User: The target is an inorganic diphosphatase from Bacilli, possibly one domain of it.

Target sequence: MSRLINVTIDRPIGYKNEQGTVYPINYGHVKNIIAGDGEEQDAYVISNTVNGPIESFEGVLIAIVKRHDDNETKWIISAPGETYTTEELSDKVHFIEQYFDTSIYLVD

Starting minibinder: SKEFIEALLEEFSEALDYIFEKVEEYGIEELEELLGLAKEMFEVLIDIVEEIAENMSFDDEEFFDVLEKFSELISKIKEEIEEKESQ

Modelled complex:
Amino acid sequence: MSRLINVTIDRPIGYKNEQGTVYPINYGHVKNIIAGDGEEQDAYVISNTVNGPIESFEGVLIAIVKRHDDNETKWIISAPGETYTTEELSDKVHFIEQYFDTSIYLVD
Amino acid sequence: SKEFIEALLEEFSEALDYIFEKVEEYGIEELEELLGLAKEMFEVLIDIVEEIAENMSFDDEEFFDVLEKFSELISKIKEEIEEKESQ
């Protein structure tokens, strides 16, 4: 049984960054967890229970996205009981992670 | 998985290294005790991960409890460093 983690959404589905990239998934940060760069831990929300923009999400850590060219990782948070392959997760974060040298590591 | 755990520990080790470099650079002696505590908590995280690997089970409640306390200490140290940089 995995611990429930709270994500505060900073860039909801539909958010458009300065480069014109539209976020197809919700993205934010994990409350009370510090990443390797000393900032709050960033996270993607990927779940069948979420189909649109949200303000927050409570779920479980299922994977991390490790960026090899800096000291940042991104967590992937989903609803309890959902499972994904690394290929499926890679496809879902490709919209932005295609610009980095990354690997995805599943919790299990 | 072992790779997942190792990636997390590597990231936290990098966070500690960053903090140590900043404290050394700025000579913030009052933060050395907090840095010592953060290092001890990181060693506890390593021990928990090694126990999980040996028992082939992941007990994330204890791991996340220690991780949250470690994050709190790192945040406090970071705030003190930023206060000194603004003076």

Where does it sit?

Model: All structures and binding effects here are computed, not measured. Binder helices 1 and 3 cover a hydrophobic strand surface, including target Leu61, Ile64, Trp75 and Tyr105, and the target loop from Ile33 to Glu39. Target Arg3 and Lys66 add positive charge.

User: With the start as our template, would binding suffer from Glu11Tyr and Glu68Ile?

Model: Yes, predicted binding suffers. In the template, binder Glu11 hydrogen-bonds to target Gly36 and Thr73, while binder Glu68 pairs with target Arg3. The variant has no reliable pose, so blaming the loss of these polar links is an inference.

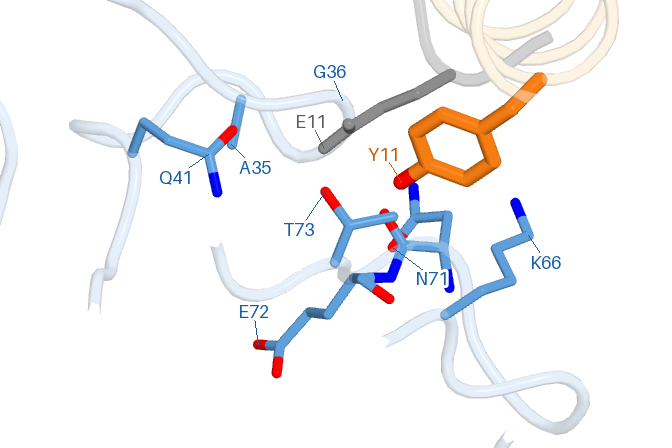
Glu11Tyr is overlaid on the template's pose near target Gly36 and Thr73, with the old side chain gray, the new one orange and target residues blue. The close-ups each come from a single predicted structure, whose polar contacts are dashed; the text goes by what most predictions agree on, which may be fewer bonds.

User: Determine whether binding rises after Glu11Asp, Glu29Pro and Ile48Val.

Model: Yes, it is predicted to rise, and this becomes the template. The shorter binder Asp11 keeps the bond to target Gly36's backbone but loses target Thr73. Binder positions 29 and 48 make no lasting target contact, so the contacts leave the gain unexplained.

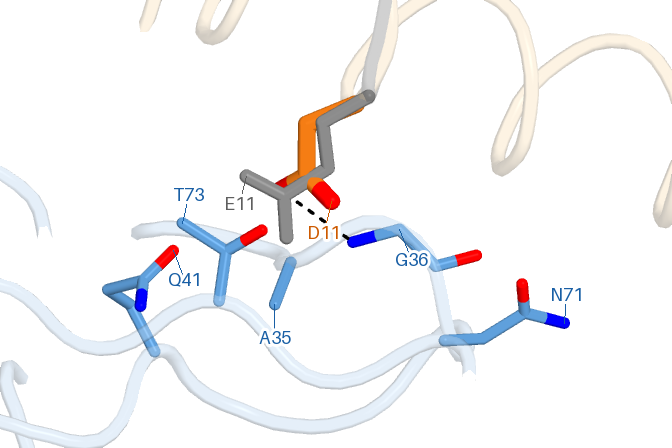
Glu11Asp is shown near target Ala35, Gly36 and Thr73.

User: Do Phe64Tyr and Ile74Leu make it a weaker binder?

Model: No, predicted binding is about unchanged, and the template stays. Binder Tyr64 keeps target Arg3 and Ile5 but loses Leu61 and Trp75, while binder Leu74 settles against target Ile34. These shifts may offset each other.

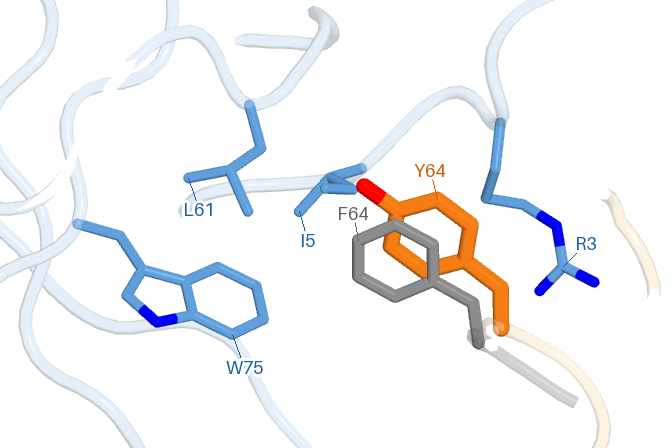
Phe64Tyr is shown among target Arg3, Ile5, Leu61 and Trp75.

User: Does the variant with Phe58Trp and Phe64Lys bind more tightly than the template?

Model: No, far less tightly in the prediction, with no dependable pose. Binder Phe58 normally meets target Val107, and binder Phe64 meets target Arg3, Ile5, Leu61 and Trp75. Lysine would bring positive charge onto a greasy patch beside an arginine, a plausible cause.

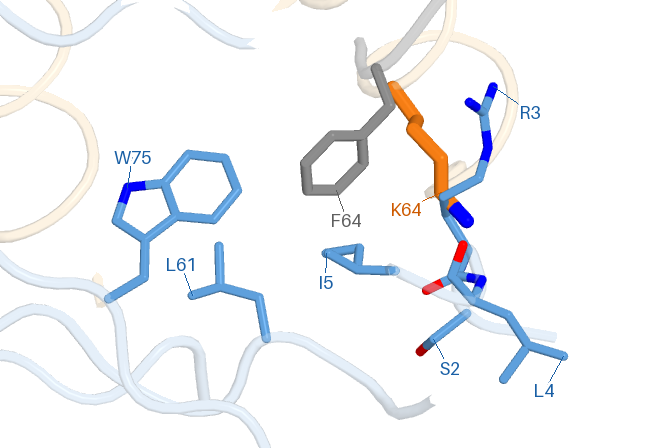
Phe64Lys is overlaid on the template's pose near target Arg3, Ile5 and Trp75.

User: Up, down, or flat: binding after Phe4Glu, Ala15Trp and Asp65Ser?

Model: Sharply down, as modelled, and the variant cannot be placed confidently. The edits remove a ring lying against target Leu61, Ile64 and Val107, add bulk beside target Gly36, and remove an acid paired with target Arg3. Any could contribute.

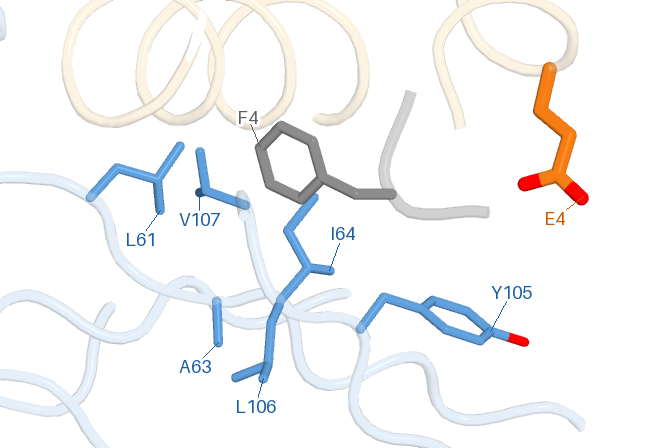
Phe4Glu is overlaid on the template's pose near target Leu61, Ile64 and Val107.

User: What's the binding outcome of Phe12Met, Ala15Pro and Asp60Ala?

Model: No meaningful predicted shift, so none is kept. Binder Met12 picks up target Ala35 as binder Asp11 loses it. Binder Pro15 and Ala60 preserve contact with target Gly36 and Ser2, respectively, suggesting compact replacements are tolerated there.

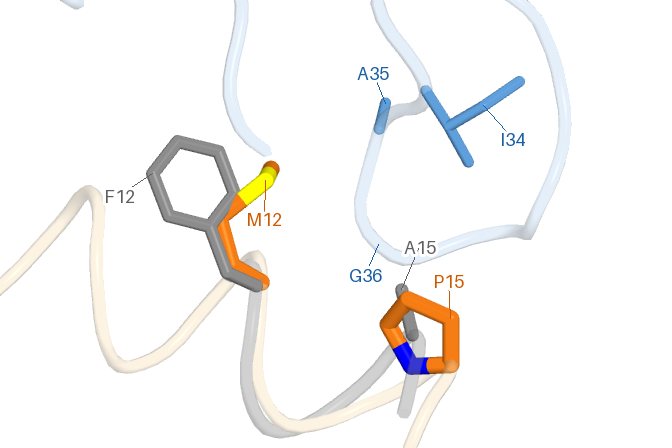
Ala15Pro and Phe12Met are shown beside target Ile34, Ala35 and Gly36.

User: If Glu3Leu, Asp65Tyr and Glu68Trp were made, would binding suffer?

Model: Yes, it is expected to suffer. Binder Leu3 still meets target Tyr105, but the other edits remove salt bridges to target Arg3. Binder Trp68 rests against that arginine, probably a poor substitute for opposite charge.

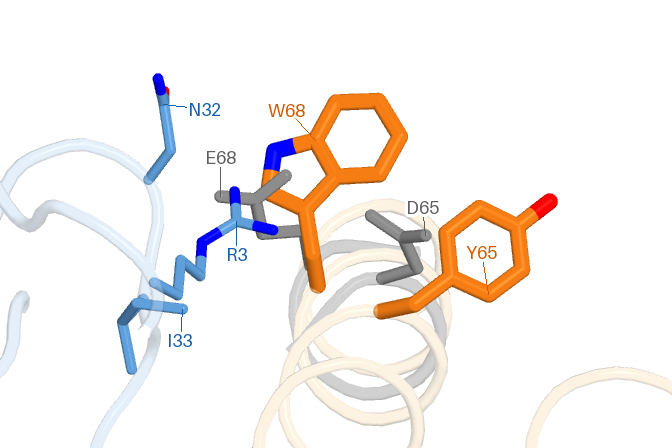
Glu68Trp and Asp65Tyr are shown near target Arg3, Asn32 and Ile33.

User: Determine whether binding rises after Glu3Asp, Phe4Gly and Glu68Tyr.

Model: No, computed binding falls. Binder Asp3 keeps target Tyr105, but binder Gly4, lacking a side chain, only grazes the patch phenylalanine covers. Binder Tyr68 trades a salt bridge for packing against target Arg3, Asn32 and Ile33. Both losses may matter.

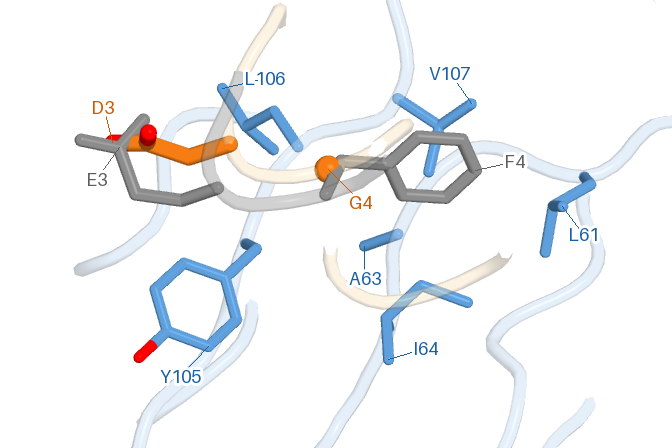
Phe4Gly and Glu3Asp are shown near target Ile64, Tyr105 and Val107.

User: Do Ala7Val and Glu14Lys make it a weaker binder?

Model: No, a far stronger one by prediction, and the new template. Binder Val7 keeps target Tyr105 and also reaches Lys66. Binder Lys14 lies against target Gly36 and Asn71, which glutamate only brushes, and binder Asp11 gains a hydrogen bond to target Thr73. Closer packing seems to outweigh placing another positive charge near target Lys66, though neither edit is tested alone.

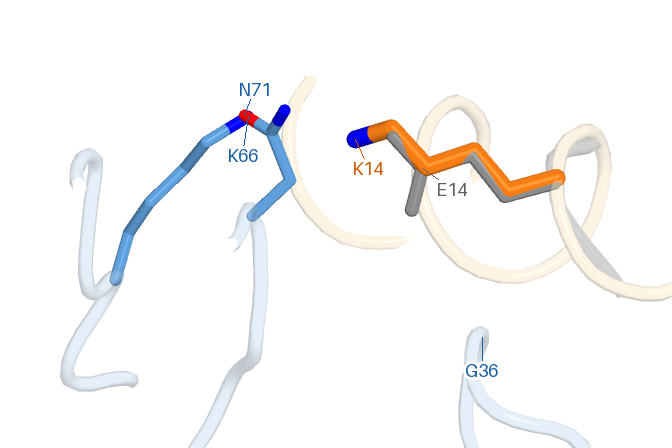
Glu14Lys is shown with target Gly36, Lys66 and Asn71.

User: Does the variant with Glu3Trp, Phe4Arg and Asp60Glu bind more tightly than this template?

Model: No, it is modelled to bind far less tightly. Binder Trp3 loses target Tyr105, while binder Glu60 retains a bond to target Arg3's backbone. Binder Arg4 hydrogen-bonds to target Leu106's backbone, but its charge probably suits this hydrophobic patch poorly.

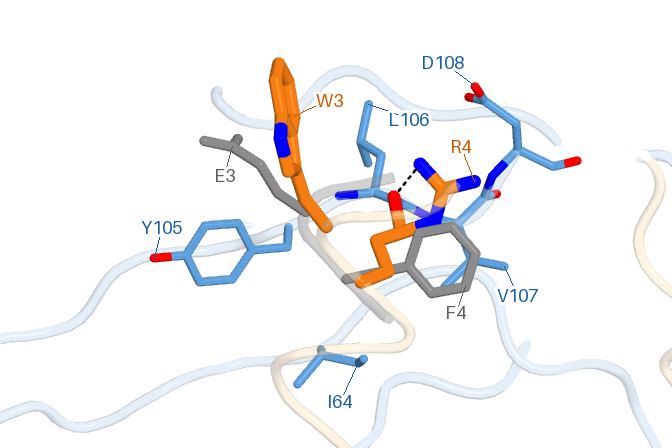
Phe4Arg and Glu3Trp are shown near target Tyr105, Leu106 and Val107.

User: Up, down, or flat: binding after Phe4Trp, Asp11Leu and Phe12Trp?

Model: Far down, in the prediction. Binder Trp4 reaches target Leu61 and Ile64, and binder Trp12 bonds to target Ile34's backbone. However, binder Leu11's hydrocarbon side chain cannot keep aspartate's hydrogen bonds to target Gly36 and Thr73. That loss or the added bulk may be responsible.

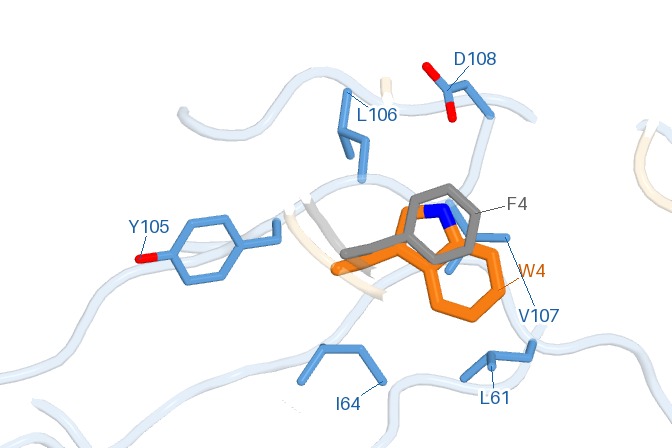
Phe4Trp is shown near target Leu61, Ile64 and Val107.

User: What's the binding outcome of Lys2Phe and Leu67Met?

Model: No meaningful shift is predicted, so the template stays. Binder Phe2 just grazes target Asp108. Binder Met67 touches target Ile33 and Trp75 more lightly than leucine does, but stays hydrophobic, which may suffice.

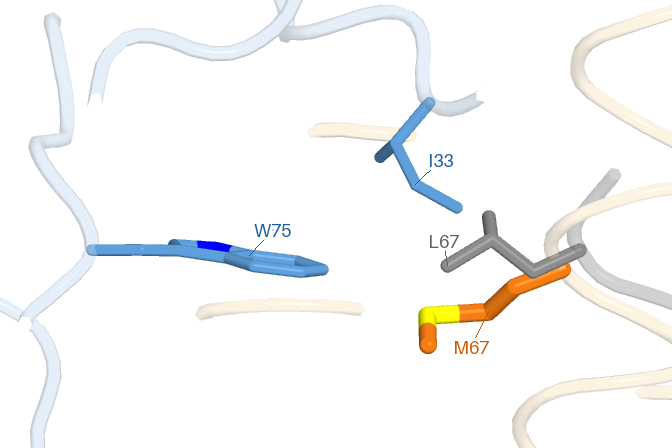
Leu67Met is shown beside target Ile33 and Trp75.

User: If Ser1Tyr, Asp11Gln and Ala15Thr were made, would binding suffer?

Model: Yes, predicted binding suffers greatly. Binder position 1 loses its backbone bond to target Asp108. Yet binder Gln11 hydrogen-bonds to target Gln41, Asn71 and Thr73, and binder Thr15 to target Ala35. The contacts explain the drop poorly: extra hydrogen bonds need not mean a better design.

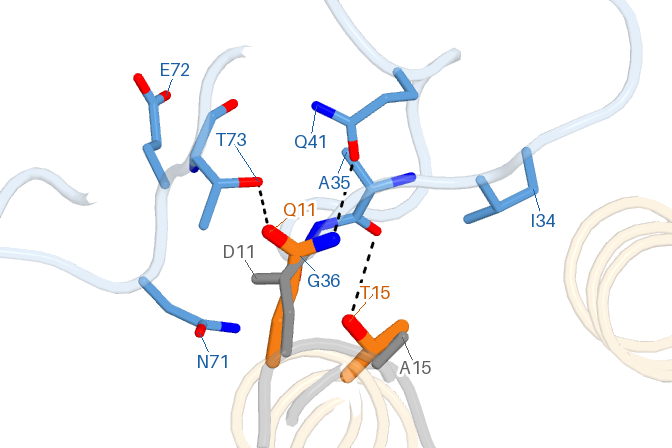
Asp11Gln and Ala15Thr are shown near target Ala35, Gln41 and Thr73.

User: Determine whether binding rises after Ala15Leu and Ile74Leu.

Model: No, it is computed to fall. Binder Leu15 extends to target Gly38, but binder Asp11 loses its bond to target Gly36, and binder Leu74 leaves target Ile34. Since Ile74Leu also appears in a neutral variant, crowding at position 15 seems likelier to be the cause.

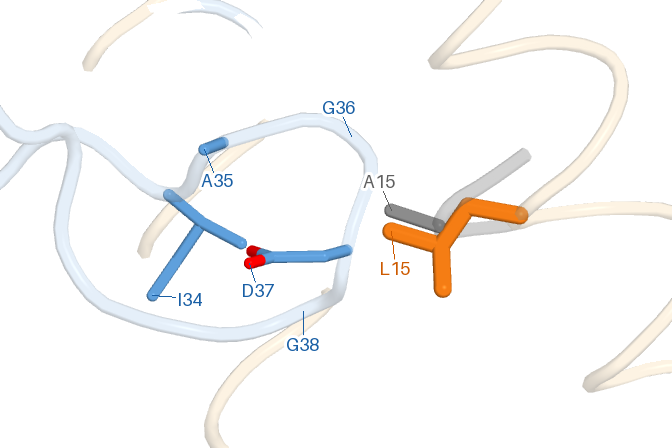
Ala15Leu is shown beside target Gly36 and Gly38.

User: Do Lys2Phe, Phe58Ser and Asp60Met make it a weaker binder?

Model: No, a stronger one as predicted, and all three enter the template. Binder Met60 gives up contact with target Ser2 and Arg3, binder Ser58 only skims target Asp108, and binder Phe2 has no stable partner. Elsewhere, binder Phe4 gains target Tyr105 and binder Phe12 gains target Ile33, so the benefit may be indirect.

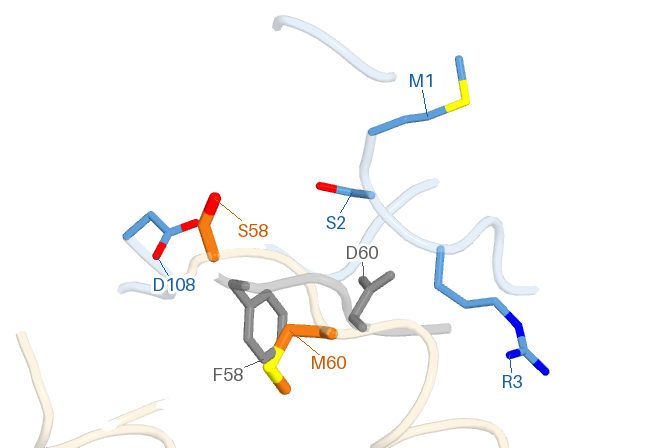
Asp60Met and Phe58Ser are shown with target Ser2, Arg3 and Asp108.

User: Does the variant with Leu67Met and Ser75Glu bind more tightly than this template?

Model: No, less tightly, as modelled. Binder Met67 keeps target Trp75 but loses Ile33, and binder Glu75, like serine, hardly reaches target Ile34. Binder Asp11 also loses its bond to target Gly36, suggesting a wider disturbance.

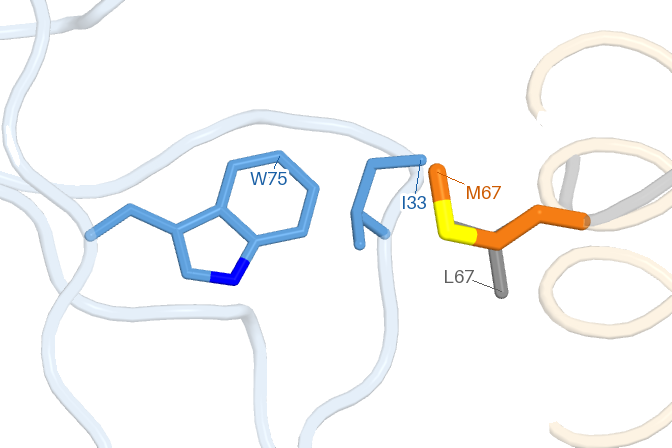
Leu67Met is shown with target Ile33 and Trp75.

User: Up, down, or flat: binding after Phe64Ile and Leu67Met?

Model: Predicted binding is steeply down. Binder Ile64 retains only target Arg3, losing Ile5, Leu61 and Trp75, and binder Met67 again misses target Ile33. The shorter, branched isoleucine probably cannot span the patch as a ring does.

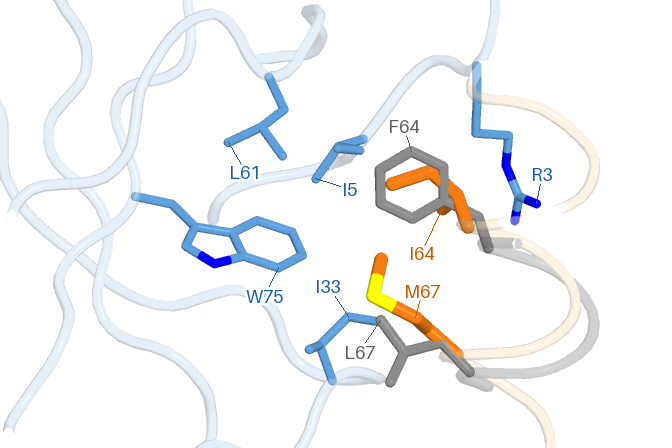
Phe64Ile and Leu67Met are shown among target Arg3, Ile5, Ile33, Leu61 and Trp75.

User: Which design is best overall?

Model: The template carrying Lys2Phe, Ala7Val, Glu11Asp, Glu14Lys, Glu29Pro, Ile48Val, Phe58Ser and Asp60Met. It has a confidently modelled interface and is predicted to bind far better than the start.

Its sequence: SFEFIEVLLEDFSKALDYIFEKVEEYGIPELEELLGLAKEMFEVLIDVVEEIAENMSSDMEEFFDVLEKFSELISKIKEEIEEKESQ

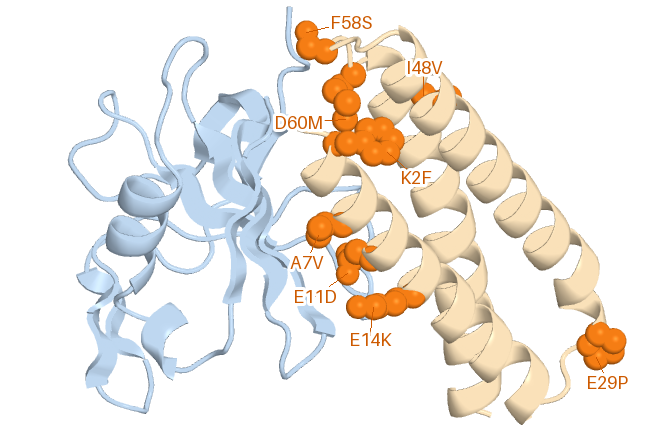
The final complex shows the target in pale blue and the binder in pale orange, with side chains that differ from the start as orange spheres.

User: What does this target want from a binder?

Model: The predictions favor a hydrophobic center with polar partners around it, although grouped edits make each position's role an inference.

On binder helix 1, they favor Phe4 against target Tyr105 to Val107, and a short acid, Asp11, bonding to target Gly36 and Thr73. Binder Val7 and Lys14 together bring the largest predicted gain, and binder position 15 seems best kept compact.

On binder helix 3, they favor an aromatic ring at 64 over target Ile5, Leu61 and Trp75, and leucine at 67 against target Ile33 and Trp75. Binder acids at 61, 65 and 68 pair with target Arg3, while the untested binder Ser71 and Lys78 hold the target loop at Ile34, Gly38 and Glu39.

Variants fare worse in the predictions when they put charge at binder 4 or 64, remove either ring, replace the acid at 11 with a neutral residue, add bulk at 15, or strip the acids facing target Arg3.